# Nanobody design against a succinylglutamate desuccinylase/aspartoacylase family protein

This site asks a binder to handle several kinds of chemistry at once. Its strands and loops mix aliphatic side chains and a tryptophan with histidines, acidic residues and exposed backbone, so covering the nonpolar surface risks burying polar groups without partners. The target is a succinylglutamate desuccinylase/aspartoacylase family protein from Enterobacterales, possibly a single domain of it.

Target sequence: MRNLFAPSLINTASQPADPSLQVFIPAGGNLLSPGDGWFEPVVEIGDEVQAGDLAGWLHRLSEPEAIPQAIHFKVKGRVYSQRTFGATSQGNSLAVLVQNLSNKERS

Starting nanobody (VHH): QLQLVESGGGLVQAGGSLRLSCTASGSPVLMGWFRQGPGKEREFVASIPWGGGEPYYVDSVKGRFTISRDNAKNTLYLQMNSLKSEDTAVYYCAAITNPHPHRWDHWGKGTRVTVSS

Co-folded model of the target and the binder:
């Protein structure tokens, strides 16, 4: 199940005070396909990633000898959802990252 | 075990150019460059699939930097043109050798680039 949290909707005030529910999608955390093709993921739900880590490969079938395009995460986060191996179109979500709301502690 | 050795760093004036090299001792799947500026976190710069294919660049270097490879020499390059003071950093060569997982699993020791104004 994909679950997208808006930070202001999850945060504080009249909401349940369960820290495990305090996540948000950072800017750049919804990784979109740059084009049409076949997406081959290389991460799993729950993986912790850094900006620049490989998310997967986009295969452009118009060039049978071409090396697929490497798709990189743009920000750090934990993989909350990802597209399975298969067809995708430009603009489709390939993966969604979340971060904890109190992103204070550096590792 | 893959080993990565960078070279080519140095002092250069703003607007100038510099070429970094990274010799690899094996055949990775993907190679790339990262950099860490003073007081900043390490950031991704560019990557290129080792078997061929399109390179990828972060927006801040697009059009100024060119990543390339020479498979005969097993060497990765970063040509840096139109250098700016904000490009001052230690530049690291990195590789992904395992198609799964996603992590950059091999790193060079880095080469320092200083861009003077």
């Amino acid at each position: 199940m994909r679950n997208l949290f808006a930070p202001s909707l999850i945060n504080t005030a009249s909401q349940p005070a369960d820290p495990s529910l305090q996540v948000f999608i950072p800017a750049g955390g919804n990784l979109l396909s740059p084009g049409d093709g076949w997406f081959e993921p290389v991460v799993e739900i729950g993986d912790e990633v850094q900006a620049g880590d490989l998310a997967g490969w986009l295969h452009r079938l118009s060039e049978p000898e071409a090396i697929p395009q490497a798709i990189h995460f743009k920000v750090k986060g934990r993989v909350y959802s990802q597209r399975t191996f298969g067809a995708t179109s430009q603009g489709n979500s390939l993966a969604v990252l979340v971060q904890n709301l109190s992103n204070k502690e550096r590792s | 075990q893959l080993q990565l050795v960078e070279s080519g760093g140095g002092l250069v004036q703003a607007g100038g150019s510099l070429r970094l090299s990274c010799t690899a001792s094996g055949s990775p799947v993907l190679m790339g460059w990262f950099r860490q500026g003073p007081g900043k976190e390490r950031e991704f710069v560019a990557s290129i699939p080792w078997g061929g294919g399109e390179p990828y660049y972060v927006d801040s270097v697009k059009g100024r930097f060119t990543i390339s490879r020479d498979n005969a020499k097993n060497t990765l390059y970063l040509q840096m043109n139109s250098l700016k003071s904000e490009d001052t950093a230690v530049y690291y060569c990195a590789a992904i050798t395992n198609p799964h997982p996603h992590r950059w699993d091999h790193w060079g020791k880095g080469t320092r680039v200083t861009v003077s104004s």

All structures and outcomes here are computed predictions, untested by experiment. Residues are numbered sequentially along each chain, not by an antibody scheme.

In the starting model, binder Phe44, Tyr56 and Trp104 surround target His72, and binder Ser47 hydrogen-bonds to it. Binder Val29 and Pro49 rest on target Trp57, while binder His102 lies against target Val43, Asp47, Val49, Asp53 and Leu54. Each step modifies the baseline, the best design so far, and is compared with it.

## 1. Serine 47 to threonine and glycine 53 to methionine

The calculation strongly disfavors this pair. In the baseline, Ser47 hydrogen-bonds to target His72 and Gly53 only grazes target Ile67. The variant cannot be placed reliably, so its contacts are unknown. Threonine keeps a hydroxyl but adds a methyl branch, and methionine puts a long side chain where there was none. Either could disturb the fit.

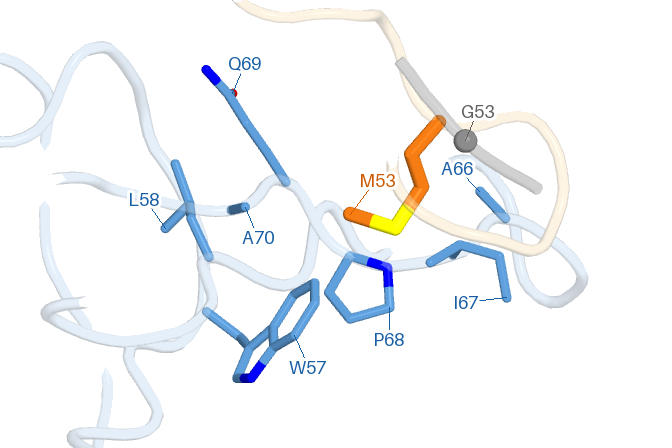
Glycine 53 to methionine, overlaid on the baseline pose, with the old residue gray, the new one orange and target residues, including Trp57, Ile67 and Gln69, blue. Dashes in these pictures mark polar contacts in a single prediction; a bond that most other predictions lack is treated as absent in the text.

## 2. Serine 47 to asparagine and histidine 102 to arginine

These replacements are predicted to diminish binding greatly. They alter both a hydrogen-bond partner of target His72 and the ring lying against target Val43, Asp47 and their neighbors, and no dependable pose results. Arginine might seem suited to the nearby aspartates, but its effect cannot be separated from that of asparagine.

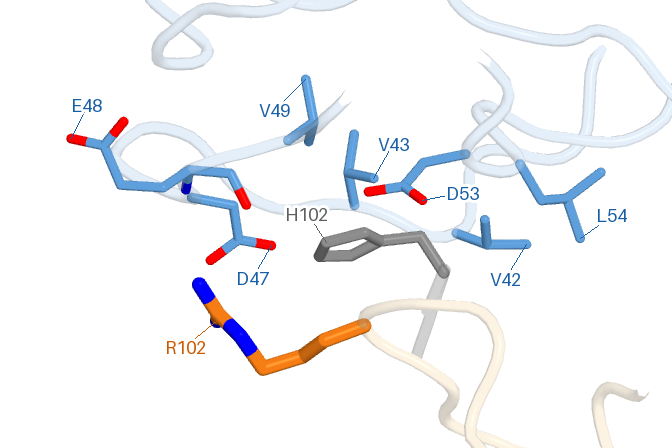
Histidine 102 to arginine, overlaid on the baseline pose near target Val43, Asp47, Asp53 and Leu54.

## 3. Glycine 51 to tyrosine and glycine 53 to arginine

This pair is disfavored by the calculation. Both glycines brush target Ile67, and with the larger residues the binder's position becomes uncertain. Glycine permits backbone shapes that other residues resist, so the loop may need that freedom at one or both positions.

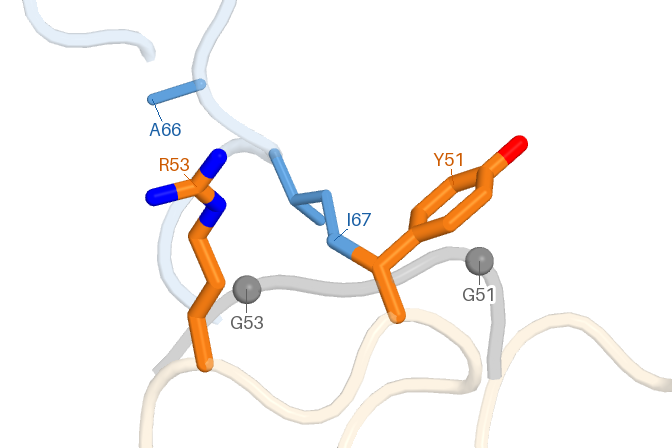
Glycine 51 to tyrosine and glycine 53 to arginine, beside target Ala66 and Ile67.

## 4. Histidine 100 to valine

Valine is predicted to diminish binding. His100 rests against target Val42, and although two valines would make a reasonable nonpolar pair, the variant has no trustworthy pose. The short, branched side chain may reach less well or suit the loop less well.

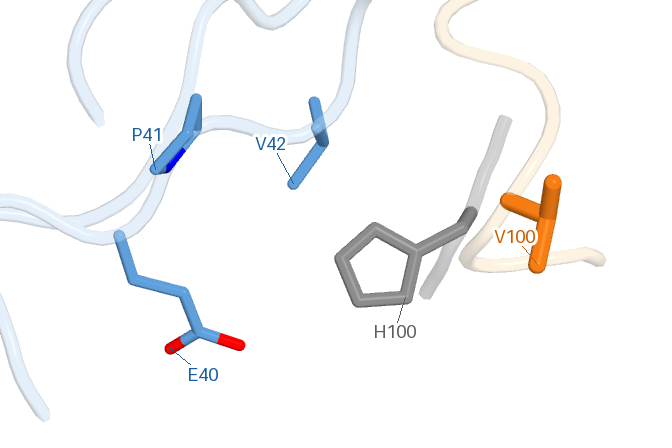
Histidine 100 to valine, with target Glu40, Pro41 and Val42.

## 5. Glycine 51 to phenylalanine and tyrosine 56 to aspartate

Predicted binding falls sharply. In the baseline, Gly51 skims target Ile67 and Tyr56 lies against target His72, whereas the variant's contacts are unresolved. Trading an aromatic ring for a short carboxylate could uncover the histidine, though the bulk added at position 51 may also contribute.

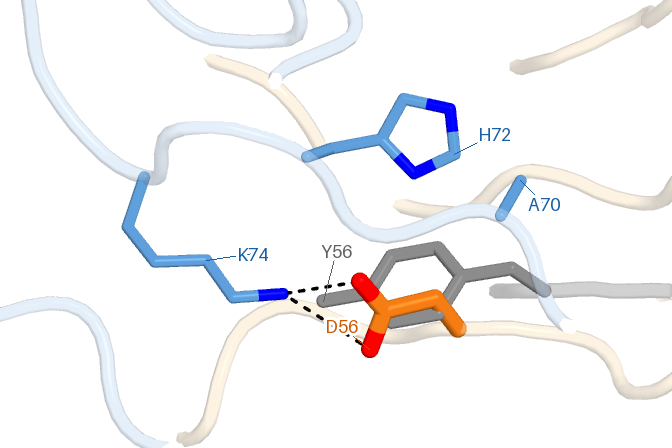
Tyrosine 56 to aspartate, with target Ala70, His72 and Lys74.

## 6. Glycine 53 to leucine

The calculation disfavors leucine here. A nonpolar side chain could in principle build on the faint contact with target Ile67, yet no reliable complex emerges. This isolated replacement suggests that position 53 needs a small or flexible residue, which is consistent with steps 1 and 3.

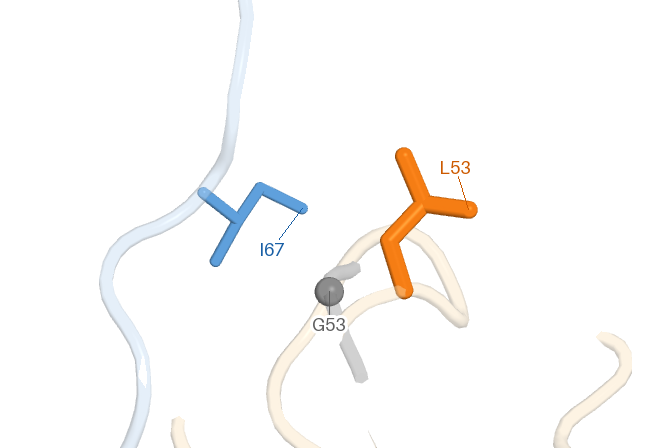
Glycine 53 to leucine, next to target Ile67.

## 7. Serine 47 to glycine

This replacement is predicted to diminish binding severely. Glycine has no hydroxyl to offer target His72, and the model no longer settles on a pose. With nothing else changed, the lost hydrogen bond is a likely cause, although glycine may also loosen the binder's framework.

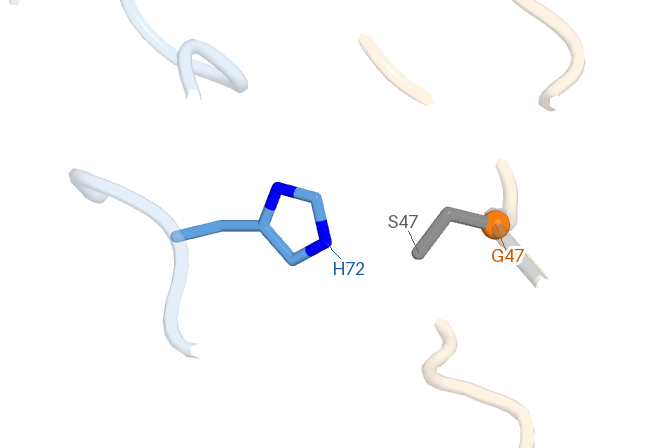
Serine 47 to glycine, superimposed on the baseline pose beside target His72.

## 8. Serine 47 to leucine

Leucine is disfavored by the calculation. Its side chain cannot hydrogen-bond to target His72, and the variant's placement is uncertain. Since both removing the serine side chain and substituting a larger hydrocarbon do harm, the position appears to call for a small polar group.

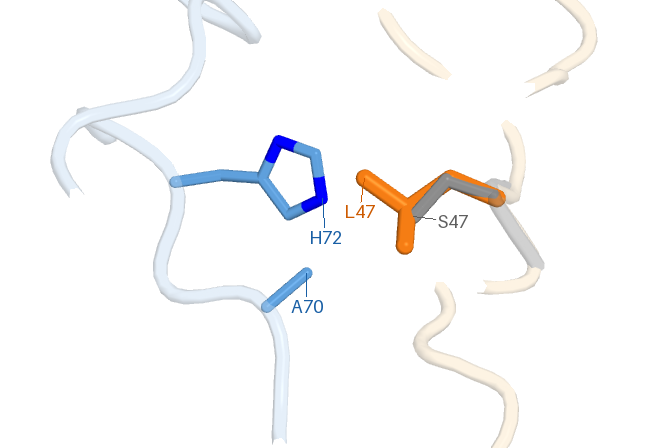
Serine 47 to leucine, superimposed on the baseline pose with target Ala70 and His72.

## 9. Histidine 102 to tyrosine

On this baseline, tyrosine is predicted to diminish binding. His102 covers the patch around target Val43 and Asp53 and makes a backbone-to-backbone hydrogen bond with target Leu54. Tyrosine retains a flat ring and the same backbone groups, but the variant yields no credible pose, so the contacts leave the loss unexplained.

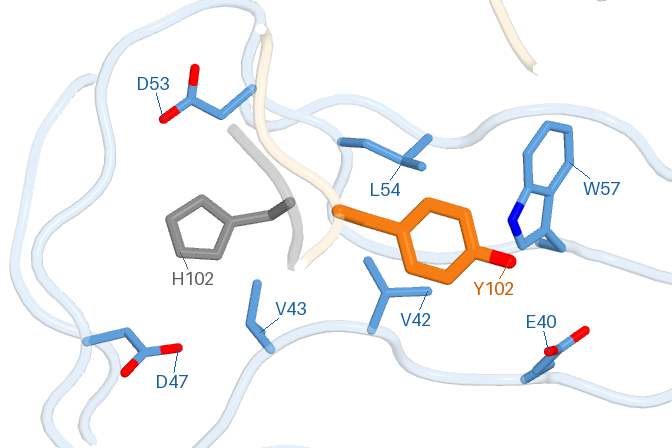
Histidine 102 to tyrosine, with target residues including Val43, Asp47, Asp53 and Leu54.

## 10. Asparagine 98 to glycine

Glycine is predicted to boost binding greatly, and this variant becomes the baseline. Neither residue at position 98 touches the target consistently. Nearby, binder Pro101 gains contact with target Val42, while binder His102 loses its packing against target Val49 and Asp53.

These shifts do not readily account for so large a gain. One possibility is that glycine relieves strain in the long loop that carries binder His102, Arg103 and Trp104 to the target.

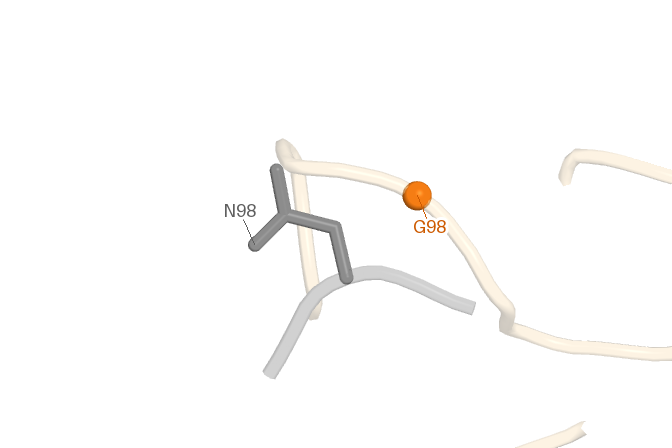
Asparagine 98 to glycine, with no target residue near enough to be shown.

## 11. Glutamate 54 to proline and proline 99 to arginine

The calculation favors this pair, and both replacements join Gly98 in the baseline. Binder Glu54 has no lasting target contact, whereas Pro54 rests against target Gln69. Position 99 makes no steady contact before or after this step. Elsewhere, binder His102 regains target Asp53, and binder Pro101 ceases to pack against target Val42.

Proline may stiffen its loop as well as add a contact. Both replacements also make the binder more positive, which could suit this acidic site. Neither can be credited alone.

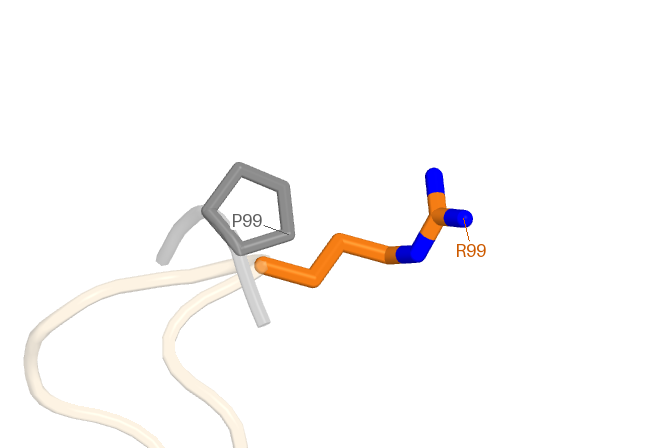
Proline 99 to arginine, with no target residue within drawing distance.

## 12. Proline 49 to aspartate

A large loss of binding is predicted. In the current baseline, Pro49 sits against target Trp57 and Ile67, while the aspartate variant has no well-defined pose. A carboxylate between those nonpolar side chains would probably give up water without finding a compensating partner.

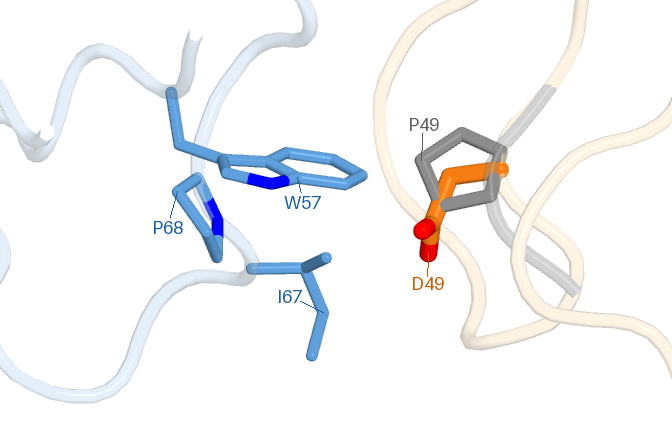
Proline 49 to aspartate, with target Trp57, Ile67 and Pro68.

## 13. Isoleucine 96 to tryptophan

Tryptophan is heavily disfavored by the calculation. Ile96 makes an aliphatic contact with target Leu54, and the variant cannot be positioned with confidence. Both residues are hydrophobic, so the likely difficulty is shape: a broad, rigid indole may not fit the space that isoleucine fills.

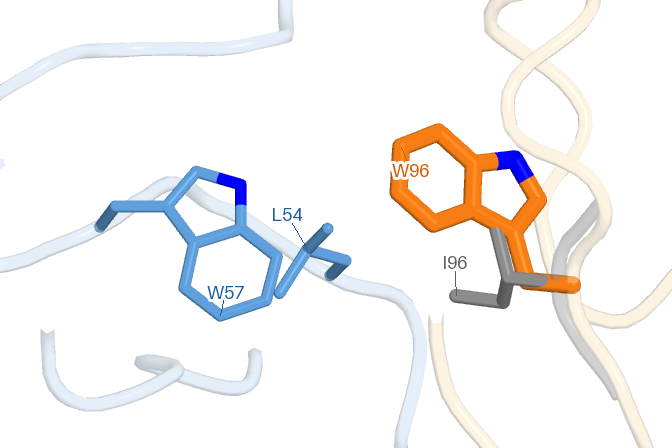
Isoleucine 96 to tryptophan, overlaid on the baseline pose with target Leu54 and Trp57.

## 14. Serine 47 to arginine and glycine 51 to arginine

Together, these arginines are predicted to diminish binding steeply. The baseline's hydrogen bond to target His72 and light touch on target Ile67 give way to an unresolved interface. Crowding is plausible at either position. If positive charge helps against this target, its placement evidently matters.

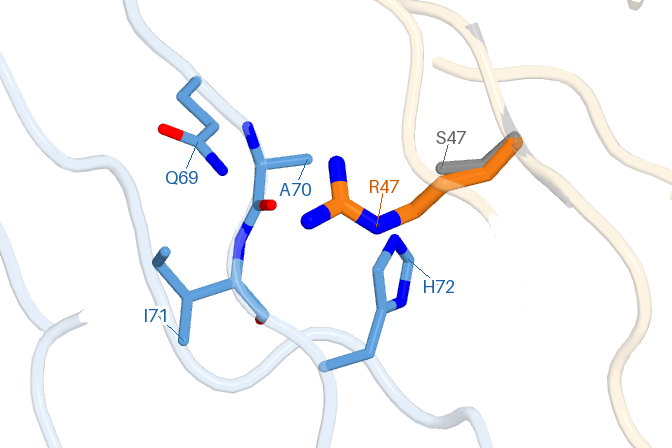
Serine 47 to arginine, overlaid on the baseline pose with target Gln69, Ala70, Ile71 and His72.

## 15. Proline 49 to tryptophan

The calculation strongly disfavors this replacement. Proline's packing against target Trp57 and Ile67 has no reliable counterpart in the variant. Aspartate and tryptophan both fare badly despite their different chemistry, which suggests that proline's compact shape or backbone constraint matters beyond its nonpolar character.

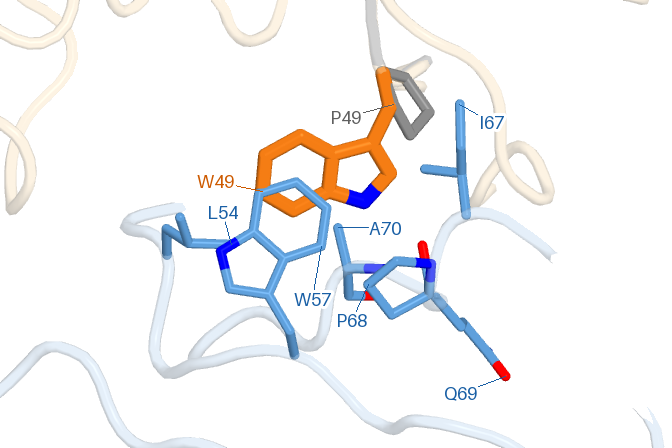
Proline 49 to tryptophan, superimposed on the baseline pose near target Leu54, Trp57 and Ile67.

## 16. Proline 101 to serine

Serine is predicted to boost binding and is carried into the baseline. Both residues make only glancing contact with target Val42 and Leu54, and binder Pro49 loses its packing against target Ile67. The contacts do not explain the gain. As with Gly98, a less restricted backbone may let the loop sit more comfortably.

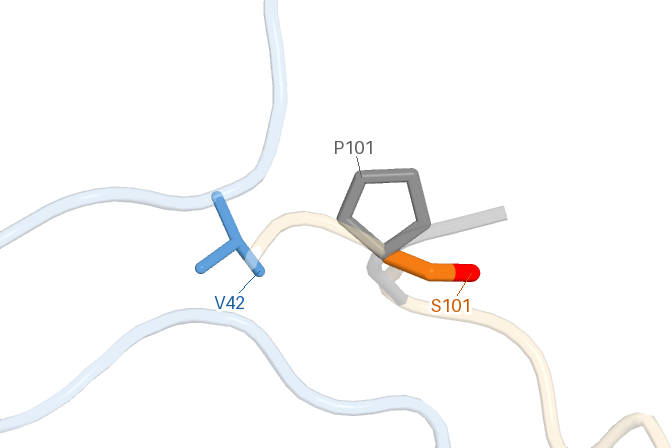
Proline 101 to serine, beside target Val42.

## 17. Histidine 102 to tyrosine

Predicted binding is essentially unchanged, and the baseline keeps histidine. Tyr102 preserves the packing against target Val43, Asp47, Val49 and Asp53, along with the backbone hydrogen bond to target Leu54. It gives up packing against that leucine and adds a hydrogen bond to the backbone of target Glu48, perhaps an even trade.

The same replacement is disfavored in step 9. The intervening changes, mostly in this loop, may help it accommodate the larger ring.

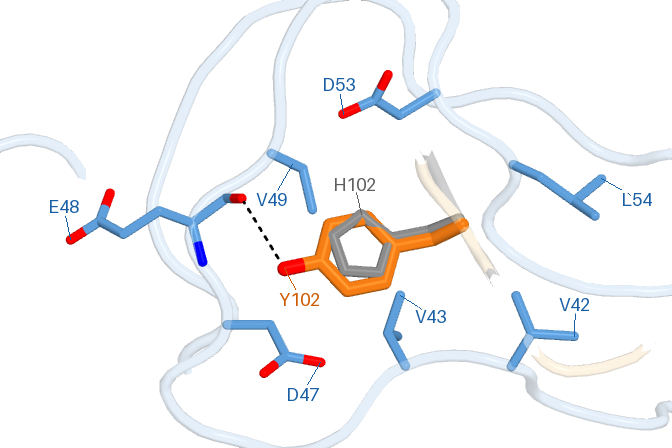
Histidine 102 to tyrosine, with target residues including Val43, Asp47, Glu48 and Leu54.

## The resulting design

The best design is the baseline from step 16, which the calculation favors far above the start. It carries glutamate 54 to proline, asparagine 98 to glycine, proline 99 to arginine and proline 101 to serine.

Final sequence: QLQLVESGGGLVQAGGSLRLSCTASGSPVLMGWFRQGPGKEREFVASIPWGGGPPYYVDSVKGRFTISRDNAKNTLYLQMNSLKSEDTAVYYCAAITGRHSHRWDHWGKGTRVTVSS

Its interface is predicted with confidence. In this model, binder Arg99 forms a salt bridge with target Glu40 and lies against target Trp57, although neither contact is steady when the arginine first appears. Binder Leu30 touches target Trp57 as well as Ala70, and binder His100 is no longer among the main contacts.

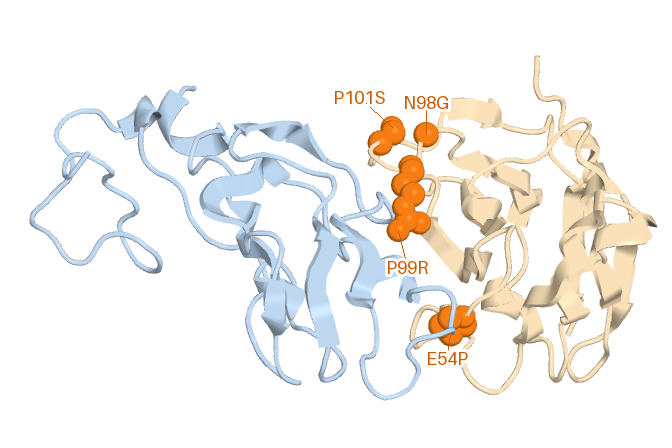
The whole final complex, with the target pale blue, the binder pale orange and side chains that differ from the start as orange spheres.

## What this target wants from a binder

Around target His72, the predictions favor a small hydrogen-bonding serine at binder position 47, accompanied by aromatic Phe44, Tyr56 and Trp104. On the nonpolar surface they favor modest side chains, with binder Pro49 against target Trp57 and binder Ile96 against target Leu54.

Binder position 102 suits a flat ring, either histidine or, in the final loop, tyrosine. Binder residues 102, 103 and 104 hydrogen-bond to the target backbone at Leu54, Glu48 and Gly52, respectively. The roles of Phe44, Arg103 and Trp104 rest on modelled contacts alone, since none is replaced.

The predicted gains come from positions with little or no initial contact: Gly98, Ser101, and Pro54 together with Arg99. The calculation disfavors glycine or leucine at 47, aspartate or tryptophan at 49, leucine at 53, tryptophan at 96 and valine at 100. Bulk at 51, aspartate at 56 and arginine at 102 are also suspect, though each is tested only in a pair. Overall, the predictions favor preserving the closely fitted contacts and adjusting the loop residues around them.